# Reshaping a minibinder for a bacterial cupin

The target is a bacterial Cupin type-2 domain-containing protein.

Target sequence: MASTAVEQSISIASVSADLPILKEATTSRVVVNNDVLRVVDFVFDAGQLLTEHASPKAVVVTLLEGEMEFDVAGETTLLSDGGMIYLAPGERHALRAVTPCRMRLVMVNV

Starting binder sequence: GPDKEKKYVFPIPLANGEKIVVYVTKKGNKVRLLAYYVDKDGEKEFAFSKKAENFPVTRESVVELTKQINPRYFENQ

Predicted complex (target, then binder):
Amino acid sequence: MASTAVEQSISIASVSADLPILKEATTSRVVVNNDVLRVVDFVFDAGQLLTEHASPKAVVVTLLEGEMEFDVAGETTLLSDGGMIYLAPGERHALRAVTPCRMRLVMVNV
Amino acid sequence: GPDKEKKYVFPIPLANGEKIVVYVTKKGNKVRLLAYYVDKDGEKEFAFSKKAENFPVTRESVVELTKQINPRYFENQ
Repeated sequence: MASTAVEQSISIASVSADLPILKEATTSRVVVNNDVLRVVDFVFDAGQLLTEHASPKAVVVTLLEGEMEFDVAGETTLLSDGGMIYLAPGERHALRAVTPCRMRLVMVNV
Repeated sequence: GPDKEKKYVFPIPLANGEKIVVYVTKKGNKVRLLAYYVDKDGEKEFAFSKKAENFPVTRESVVELTKQINPRYFENQ
């Protein structure tokens, strides 16, 4: 997939150009993957959800487009364009797209 | 009966011992697809999920849908 050496810079003019939001679907695209970090874009139709789970990595979630309910530590945050969540390693979380959404995760090895 | 849930698994080989495995559940005219990318060491990563209606559950249709959703999995073949 999109695997790059840590020392080699890349630029991508548009990830969304070939990652459409599909009806009743959740899809993902690995954008960067190396020994330091992983960047993954997710796109959701309205109503799509990811049930509670956790990652051993530290994660920055950015909602690029849409409205999404994001549950962390018993609290629900309604994210909108540019909204962000930082997830500590092991923090359990869940989410539901209220509208069609585009989300970017940056996952850092710790 | 026609309302019983039917399950299918479609492994789709990729280059270098990698694959996409698509799990399909059909009940009546409703179909759910859940797919994982699997690397050469067997580690799984979410690829896509999708609901469809009247989707013909065949290897050909599943492969074509998978290619339409993310053709980049197939660029390194």

All structures here are computed rather than measured, so every effect on binding is a prediction.

## The pairing strand and its neighbors

Problem: A variant carries the binder substitutions Y37V, F46Y, S49M and Y73W. Against the reference (the best design so far, initially the starting binder), is it predicted to be stronger, weaker or unchanged?

Solution: Weaker, by prediction. In binder strand 4, F46 lies against target T26, T27, S28 and F42. Tyrosine adds a hydrogen bond to the target T26 backbone but loses the T27 contact, while M49 keeps serine's backbone pairing. V37 in strand 3 and W73 in a loop largely give up their predecessors' packing with target M1, and binder N70 loses its bond to target S28. These losses may outweigh the gain, though no single substitution can be blamed.

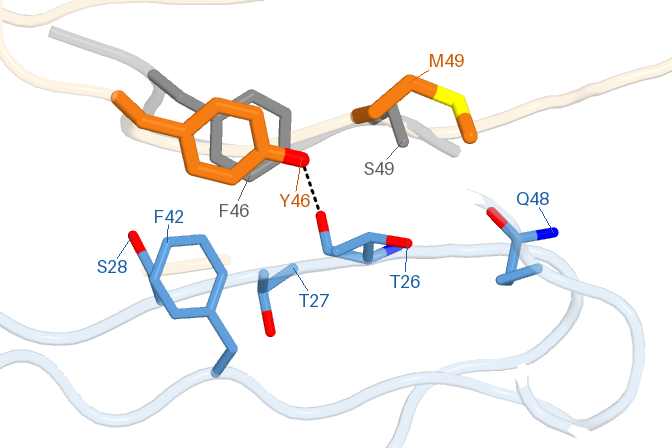
F46Y and S49M near target T26, T27, S28 and F42, with old side chains gray, new ones orange and target residues blue. Each close-up shows one of several predicted models, with close polar atoms joined by dashes; the text follows the consensus of the predictions, so the two can differ.

Problem: Is the variant with E45G, A47G, K50T and Y73F predicted to be an improvement on the reference?

Solution: No, it is a large predicted step backward. In the reference's strand 4, E45 forms a salt bridge with target R38, A47 pairs backbones with target S28, and K50 bonds to the backbone of target K23. The variant has no reliable placement on the target. Glycines may loosen the strand while useful side chains disappear, but these effects cannot be separated.

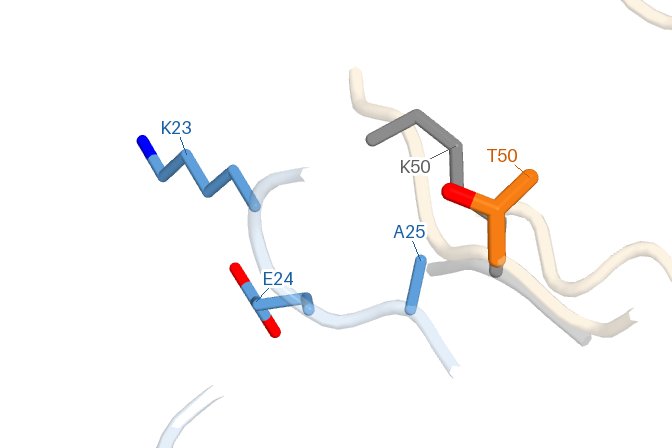
K50T near target K23, E24 and A25, with the variant overlaid on the reference pose.

Problem: Are F46S, S49T, N70K and Y73L together likely to make the binder stickier?

Solution: No, it is expected to be less sticky. Serine only grazes the target surface that binder F46 covers, and L73 loses tyrosine's contact with target M1. T49 adds hydrogen bonds to target T26, and loop residue K70 adds bonding to target S28. The extra polar contacts apparently fail to make up for the lost aromatic packing.

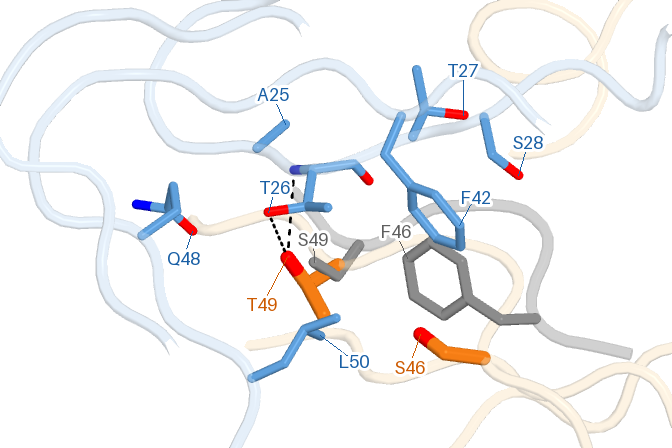
S49T and F46S beside target T26, S28, F42 and L50.

Problem: Does combining Y37W, F46Y, F48Q and I69Q improve predicted binding?

Solution: No, it makes predicted binding far worse. In the reference, F48 in strand 4 and I69 in helix 1 both rest on target T27, and I69 also meets target L22. The variant finds no dependable binding position. Polar glutamines plausibly spoil this hydrophobic patch, although the other substitutions may contribute.

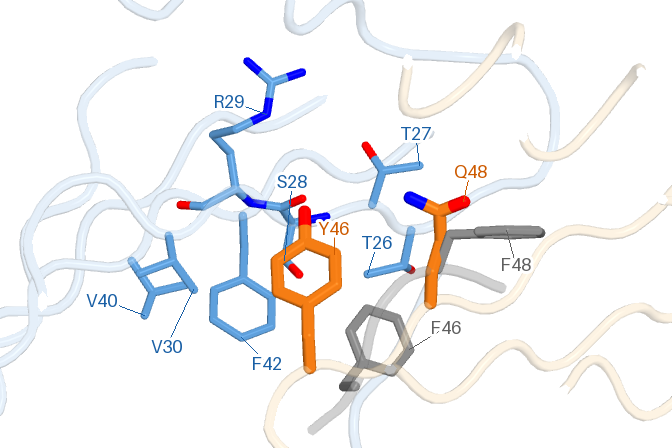
F46Y and F48Q near target T26, T27, S28 and F42, with the variant superimposed on the reference pose.

## The helix, the loop and the strand beside them

Problem: Which bin fits the prediction for N76E: stronger binder, weaker binder or no change?

Solution: No change is predicted, so the reference stays. Neither asparagine nor glutamate at this loop position keeps in contact with the target, which probably explains why the added charge matters little. Nearby, target M1 trades its contact with binder Y73 for contacts with binder E18 and E45.

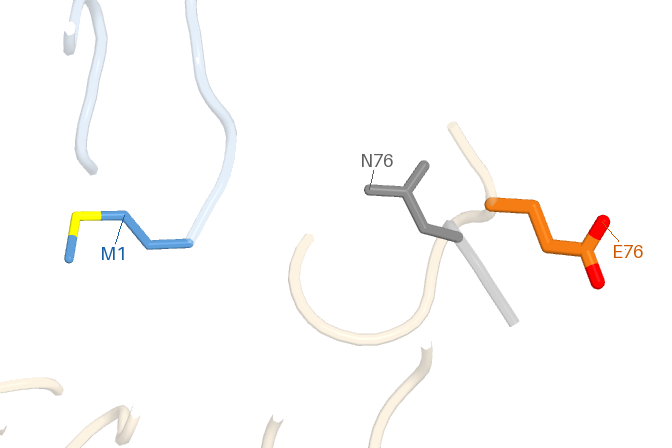
N76E shown with target M1.

Problem: Would you expect the I69T variant to be an improvement on the reference?

Solution: No, predicted binding takes a large step backward. The helix's isoleucine nestles against target L22 and T27, whereas with threonine the binder cannot be placed reliably. Threonine is also branched, but smaller and more polar, so this lone substitution suggests that the patch depends on a well-fitting hydrocarbon side chain.

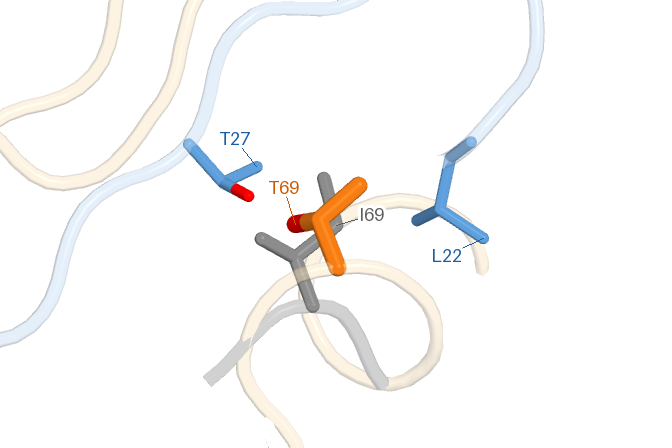
I69T beside target L22 and T27.

Problem: Is K51R likely to make the binder stickier toward the target?

Solution: No, predicted binding is about the same. In strand 4, lysine and arginine both pair backbones with target E24 and lean against it. The swap preserves a long, positive side chain, and the hydrogen bond uses main-chain atoms common to both.

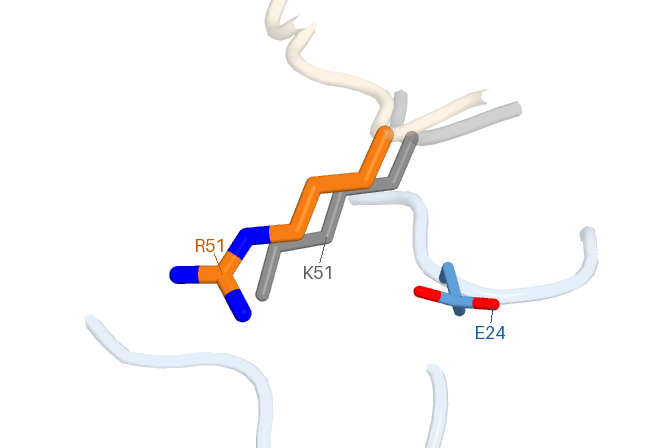
K51R next to target E24.

Problem: Does R72Y improve modelled binding to the target?

Solution: No, it is roughly neutral in the model. Loop residue R72 touches target R29, bringing positive charges together. Tyrosine removes that pairing, contacts target M1, A2 and V30, and bonds to the A2 backbone. However, binder F46 loses its contacts with target T27 and S28, so gains and losses may cancel.

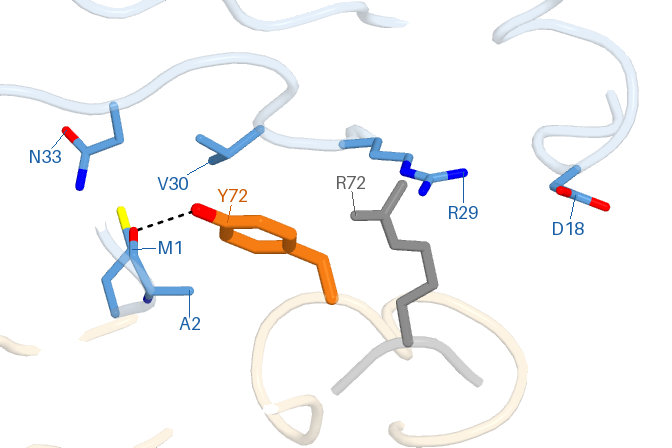
R72Y among target M1, A2, R29 and V30.

Problem: Does the prediction sort I69Y as a stronger binder, a weaker binder or no change?

Solution: A weaker binder is predicted. Tyrosine retains the helix's contacts with target L22 and T27 and adds target A25, but binder A47 loses its hydrogen bonds to target S28, and binder K51 its packing with target E24. The bulky ring may push the strand out of position. Together with I69T, this suggests that size matters in both directions.

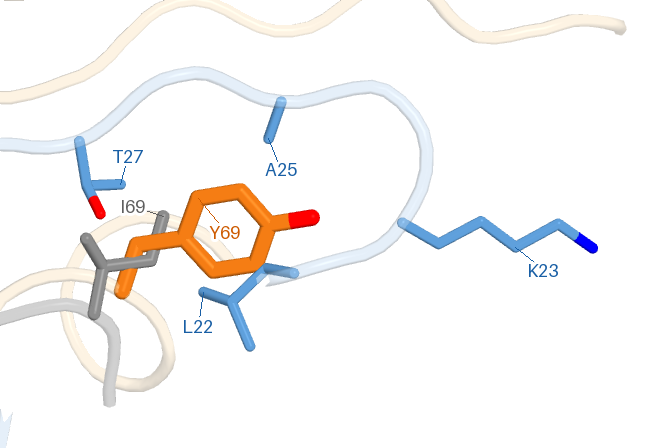
I69Y with target L22, K23, A25 and T27.

Problem: Is the S49F variant predicted to be an advance on the reference?

Solution: No, the two are predicted to be roughly equal. This strand 4 position keeps its backbone bond to target T26, and the new ring reaches target Q48, while binder Y73 lets go of target M1. The added contact seems to bring little net benefit.

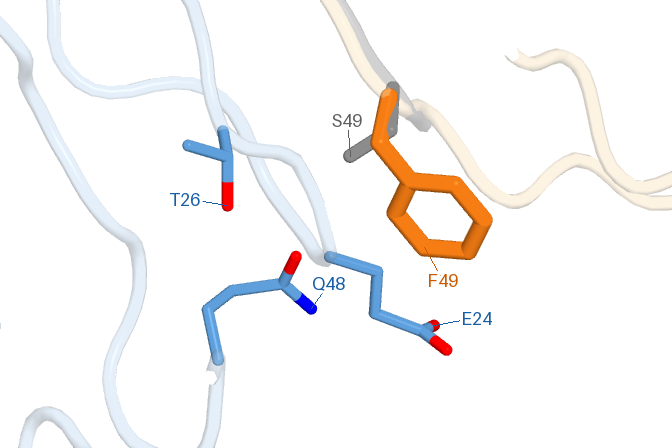
S49F near target E24, T26 and Q48.

Problem: Is the binder likely to be stickier with K50Y?

Solution: No, it is predicted to be less sticky. In strand 4, lysine bonds to the backbone of target K23 and lies against target A25. Tyrosine touches target E24 and A25 but loses that bond, and binder K51 and Y73 lose packing too. A rigid ring may be unable to reproduce the reach of lysine's flexible hydrogen-bond donor.

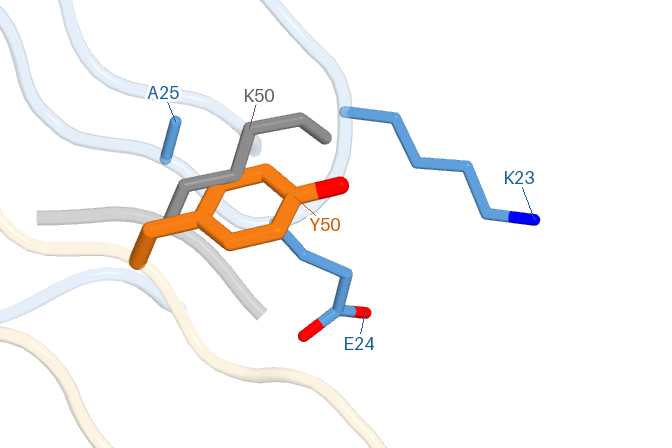
K50Y alongside target K23, E24 and A25.

Problem: Does R72W improve computed binding?

Solution: Yes, computed binding improves, and this variant becomes the reference. Tryptophan keeps the loop's packing against target R29, removes the like-charge pairing and gains hydrophobic contact with target L19. Tyrosine also removes the charge without a net gain, so the advantage probably involves where tryptophan packs, and its leaving the contacts of binder F46 intact.

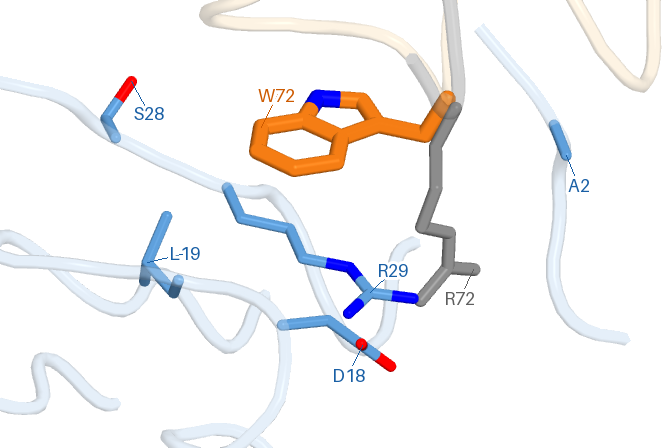
R72W near target D18, L19 and R29.

## Along target residues 24 to 28

Problem: With W72 carried forward, which predicted bin suits K51I: stronger, weaker or no change?

Solution: No change in predicted binding. Like lysine, isoleucine pairs backbones with target E24 and rests against it, although binder E45 loses some packing with target R38. A positive charge at binder position 51 appears dispensable, despite the acidic partner.

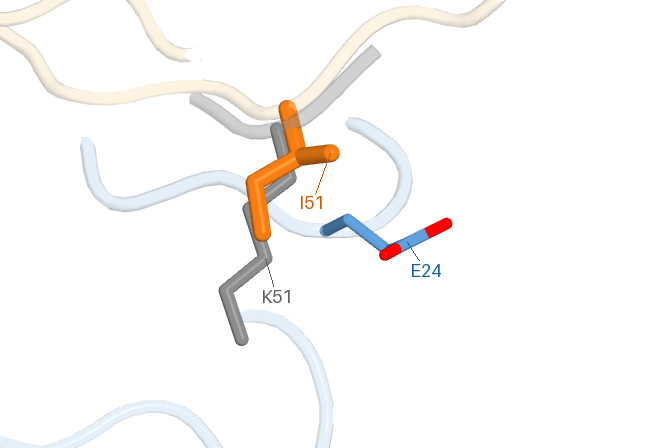
K51I next to target E24.

Problem: Would the S49Y variant be expected to improve on the reference?

Solution: No, it is expected to bind about equally well. Tyrosine preserves serine's backbone bond to target T26 and adds contact with target Q48, much as phenylalanine does. Its hydroxyl offers no evident advantage.

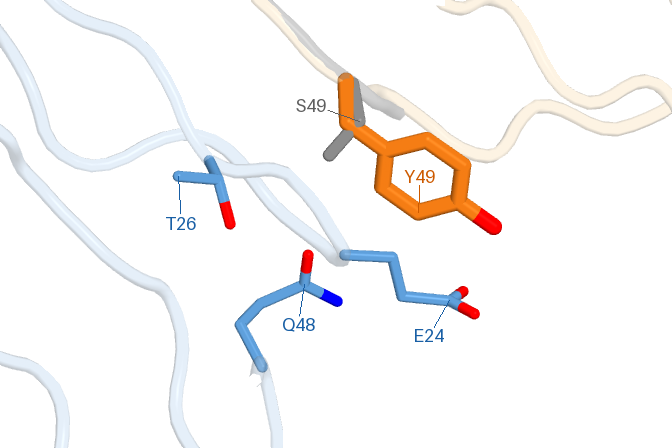
S49Y with target E24, T26 and Q48.

Problem: Is S49N likely to give a stickier binder?

Solution: No, modelled binding is essentially unchanged. The backbone bond to target T26 persists, while binder E45 loses packing with target R38. Since small polar and large aromatic residues fare alike, binder position 49 seems to contribute mainly through its backbone.

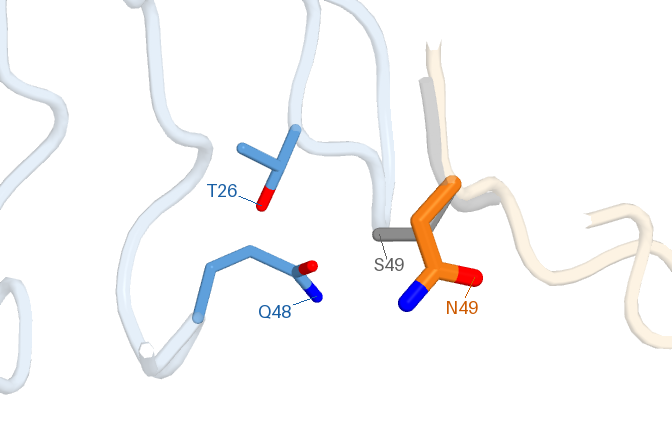
S49N beside target T26 and Q48.

Problem: Do E18L, F46L, K50N and I69E together improve predicted binding?

Solution: No, they make it far worse in the model, and no trustworthy bound arrangement emerges. E18, in binder strand 2, only brushes target M1 in the reference. The other substitutions remove the ring against target F42, shorten the side chain reaching target K23, and put a charge beside target L22. Earlier single substitutions make binder positions 69 and 50 plausible causes, but this variant isolates neither.

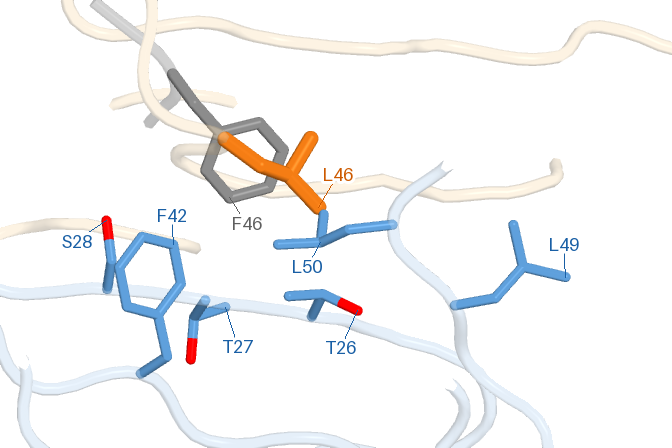
F46L among target T26, T27, S28 and F42.

## The loop and the interface rim

Problem: Where does the prediction place N70Q: stronger binder, weaker binder or no change?

Solution: A stronger binder is predicted, and Q70 joins W72 in the reference. Loop residue N70 bonds to the backbone of target S28 in the starting design, but scarcely reaches it once W72 is present. Glutamine restores the bond, plausibly because it is one methylene longer. The gain comes despite lost packing between binder E45 and target R38, and between binder F46 and target T27.

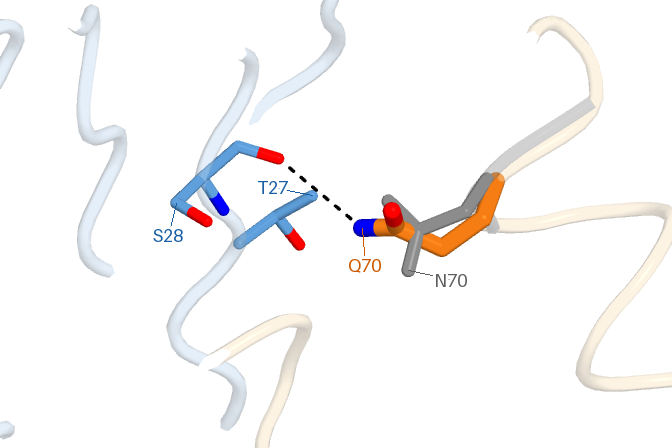
N70Q beside target T27 and S28.

Problem: Is the variant with Y37L, E45W, K51Y and W72K predicted to be an improvement on the reference?

Solution: Yes, it is a predicted improvement, and all four substitutions are kept. In strand 4, W45 gives up glutamate's salt bridge but spreads across target M1, V30, N33 and R38, while binder E43 takes over the bridge to target R38. L37 loses tyrosine's hydrogen bond to target M1 yet still packs there, joined by binder D39. Y51 keeps the backbone bond to target E24 and shifts its packing to target Q48.

In the loop, K72 loses tryptophan's contacts with target L19 and T27 and returns a positive charge beside target R29, but gains a salt bridge with target D18. Binder F48 also loses its packing with target T27. Broader coverage and new charge pairings may outweigh these costs, though no substitution can take the credit alone.

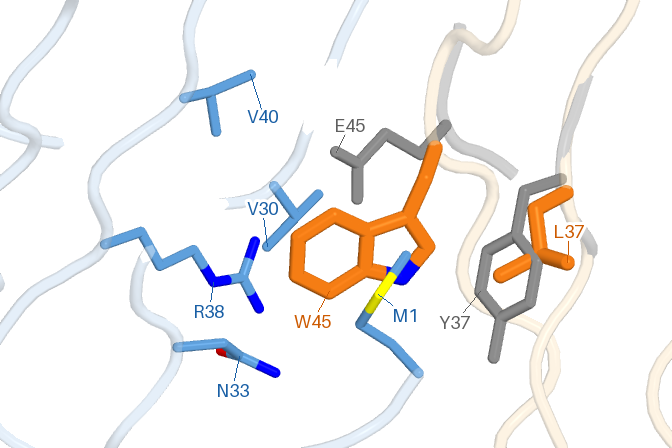
E45W and Y37L near target M1, V30, N33 and R38.

## The whole interface

The best design overall carries Y37L, E45W, K51Y, N70Q and R72K relative to the start. It is predicted to bind far better, with a confidently modelled interface.

Final binder sequence: GPDKEKKYVFPIPLANGEKIVVYVTKKGNKVRLLAYLVDKDGEKWFAFSKYAENFPVTRESVVELTKQIQPKYFENQ

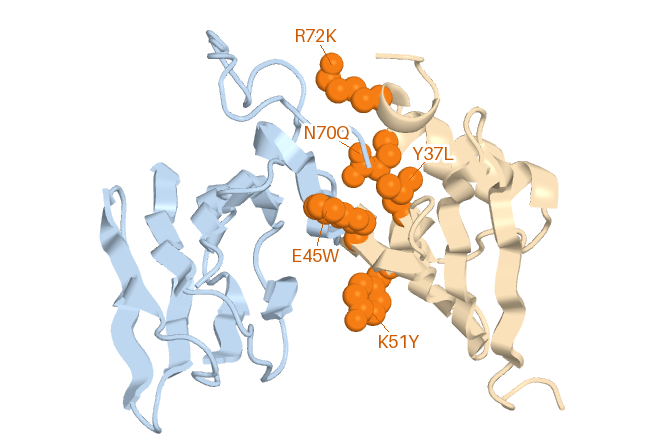
The final complex, with the target pale blue, the binder pale orange and side chains that differ from the start as orange spheres.

The predictions favor a binder strand whose positions 47, 49 and 51 pair backbones with target S28, T26 and E24. Positions 49 and 51 accept varied side chains. The clearest side-chain preferences are isoleucine at binder position 69, against target L22 and T27, and lysine at 50, reaching the backbone of target K23. Phenylalanine at 46, against target F42, also appears valuable, although it is only ever replaced alongside other residues.

Around this core, the predictions favor glutamine at binder position 70 to reach target S28. Position 72 can use tryptophan against target L19 and R29 or, in the final combination, lysine paired with target D18. That combination also places a broad aromatic at 45, leucine at 37 against target M1, and an acid at 43 beside target R38.

The models disfavor small polar or bulky aromatic residues at binder position 69 and tyrosine at 50. With less certainty, they also argue against a charge at 69, glycines in the pairing strand and removal of the ring at 46. Added contacts are not expected to help when they cost the strand its hydrogen bonds to the target.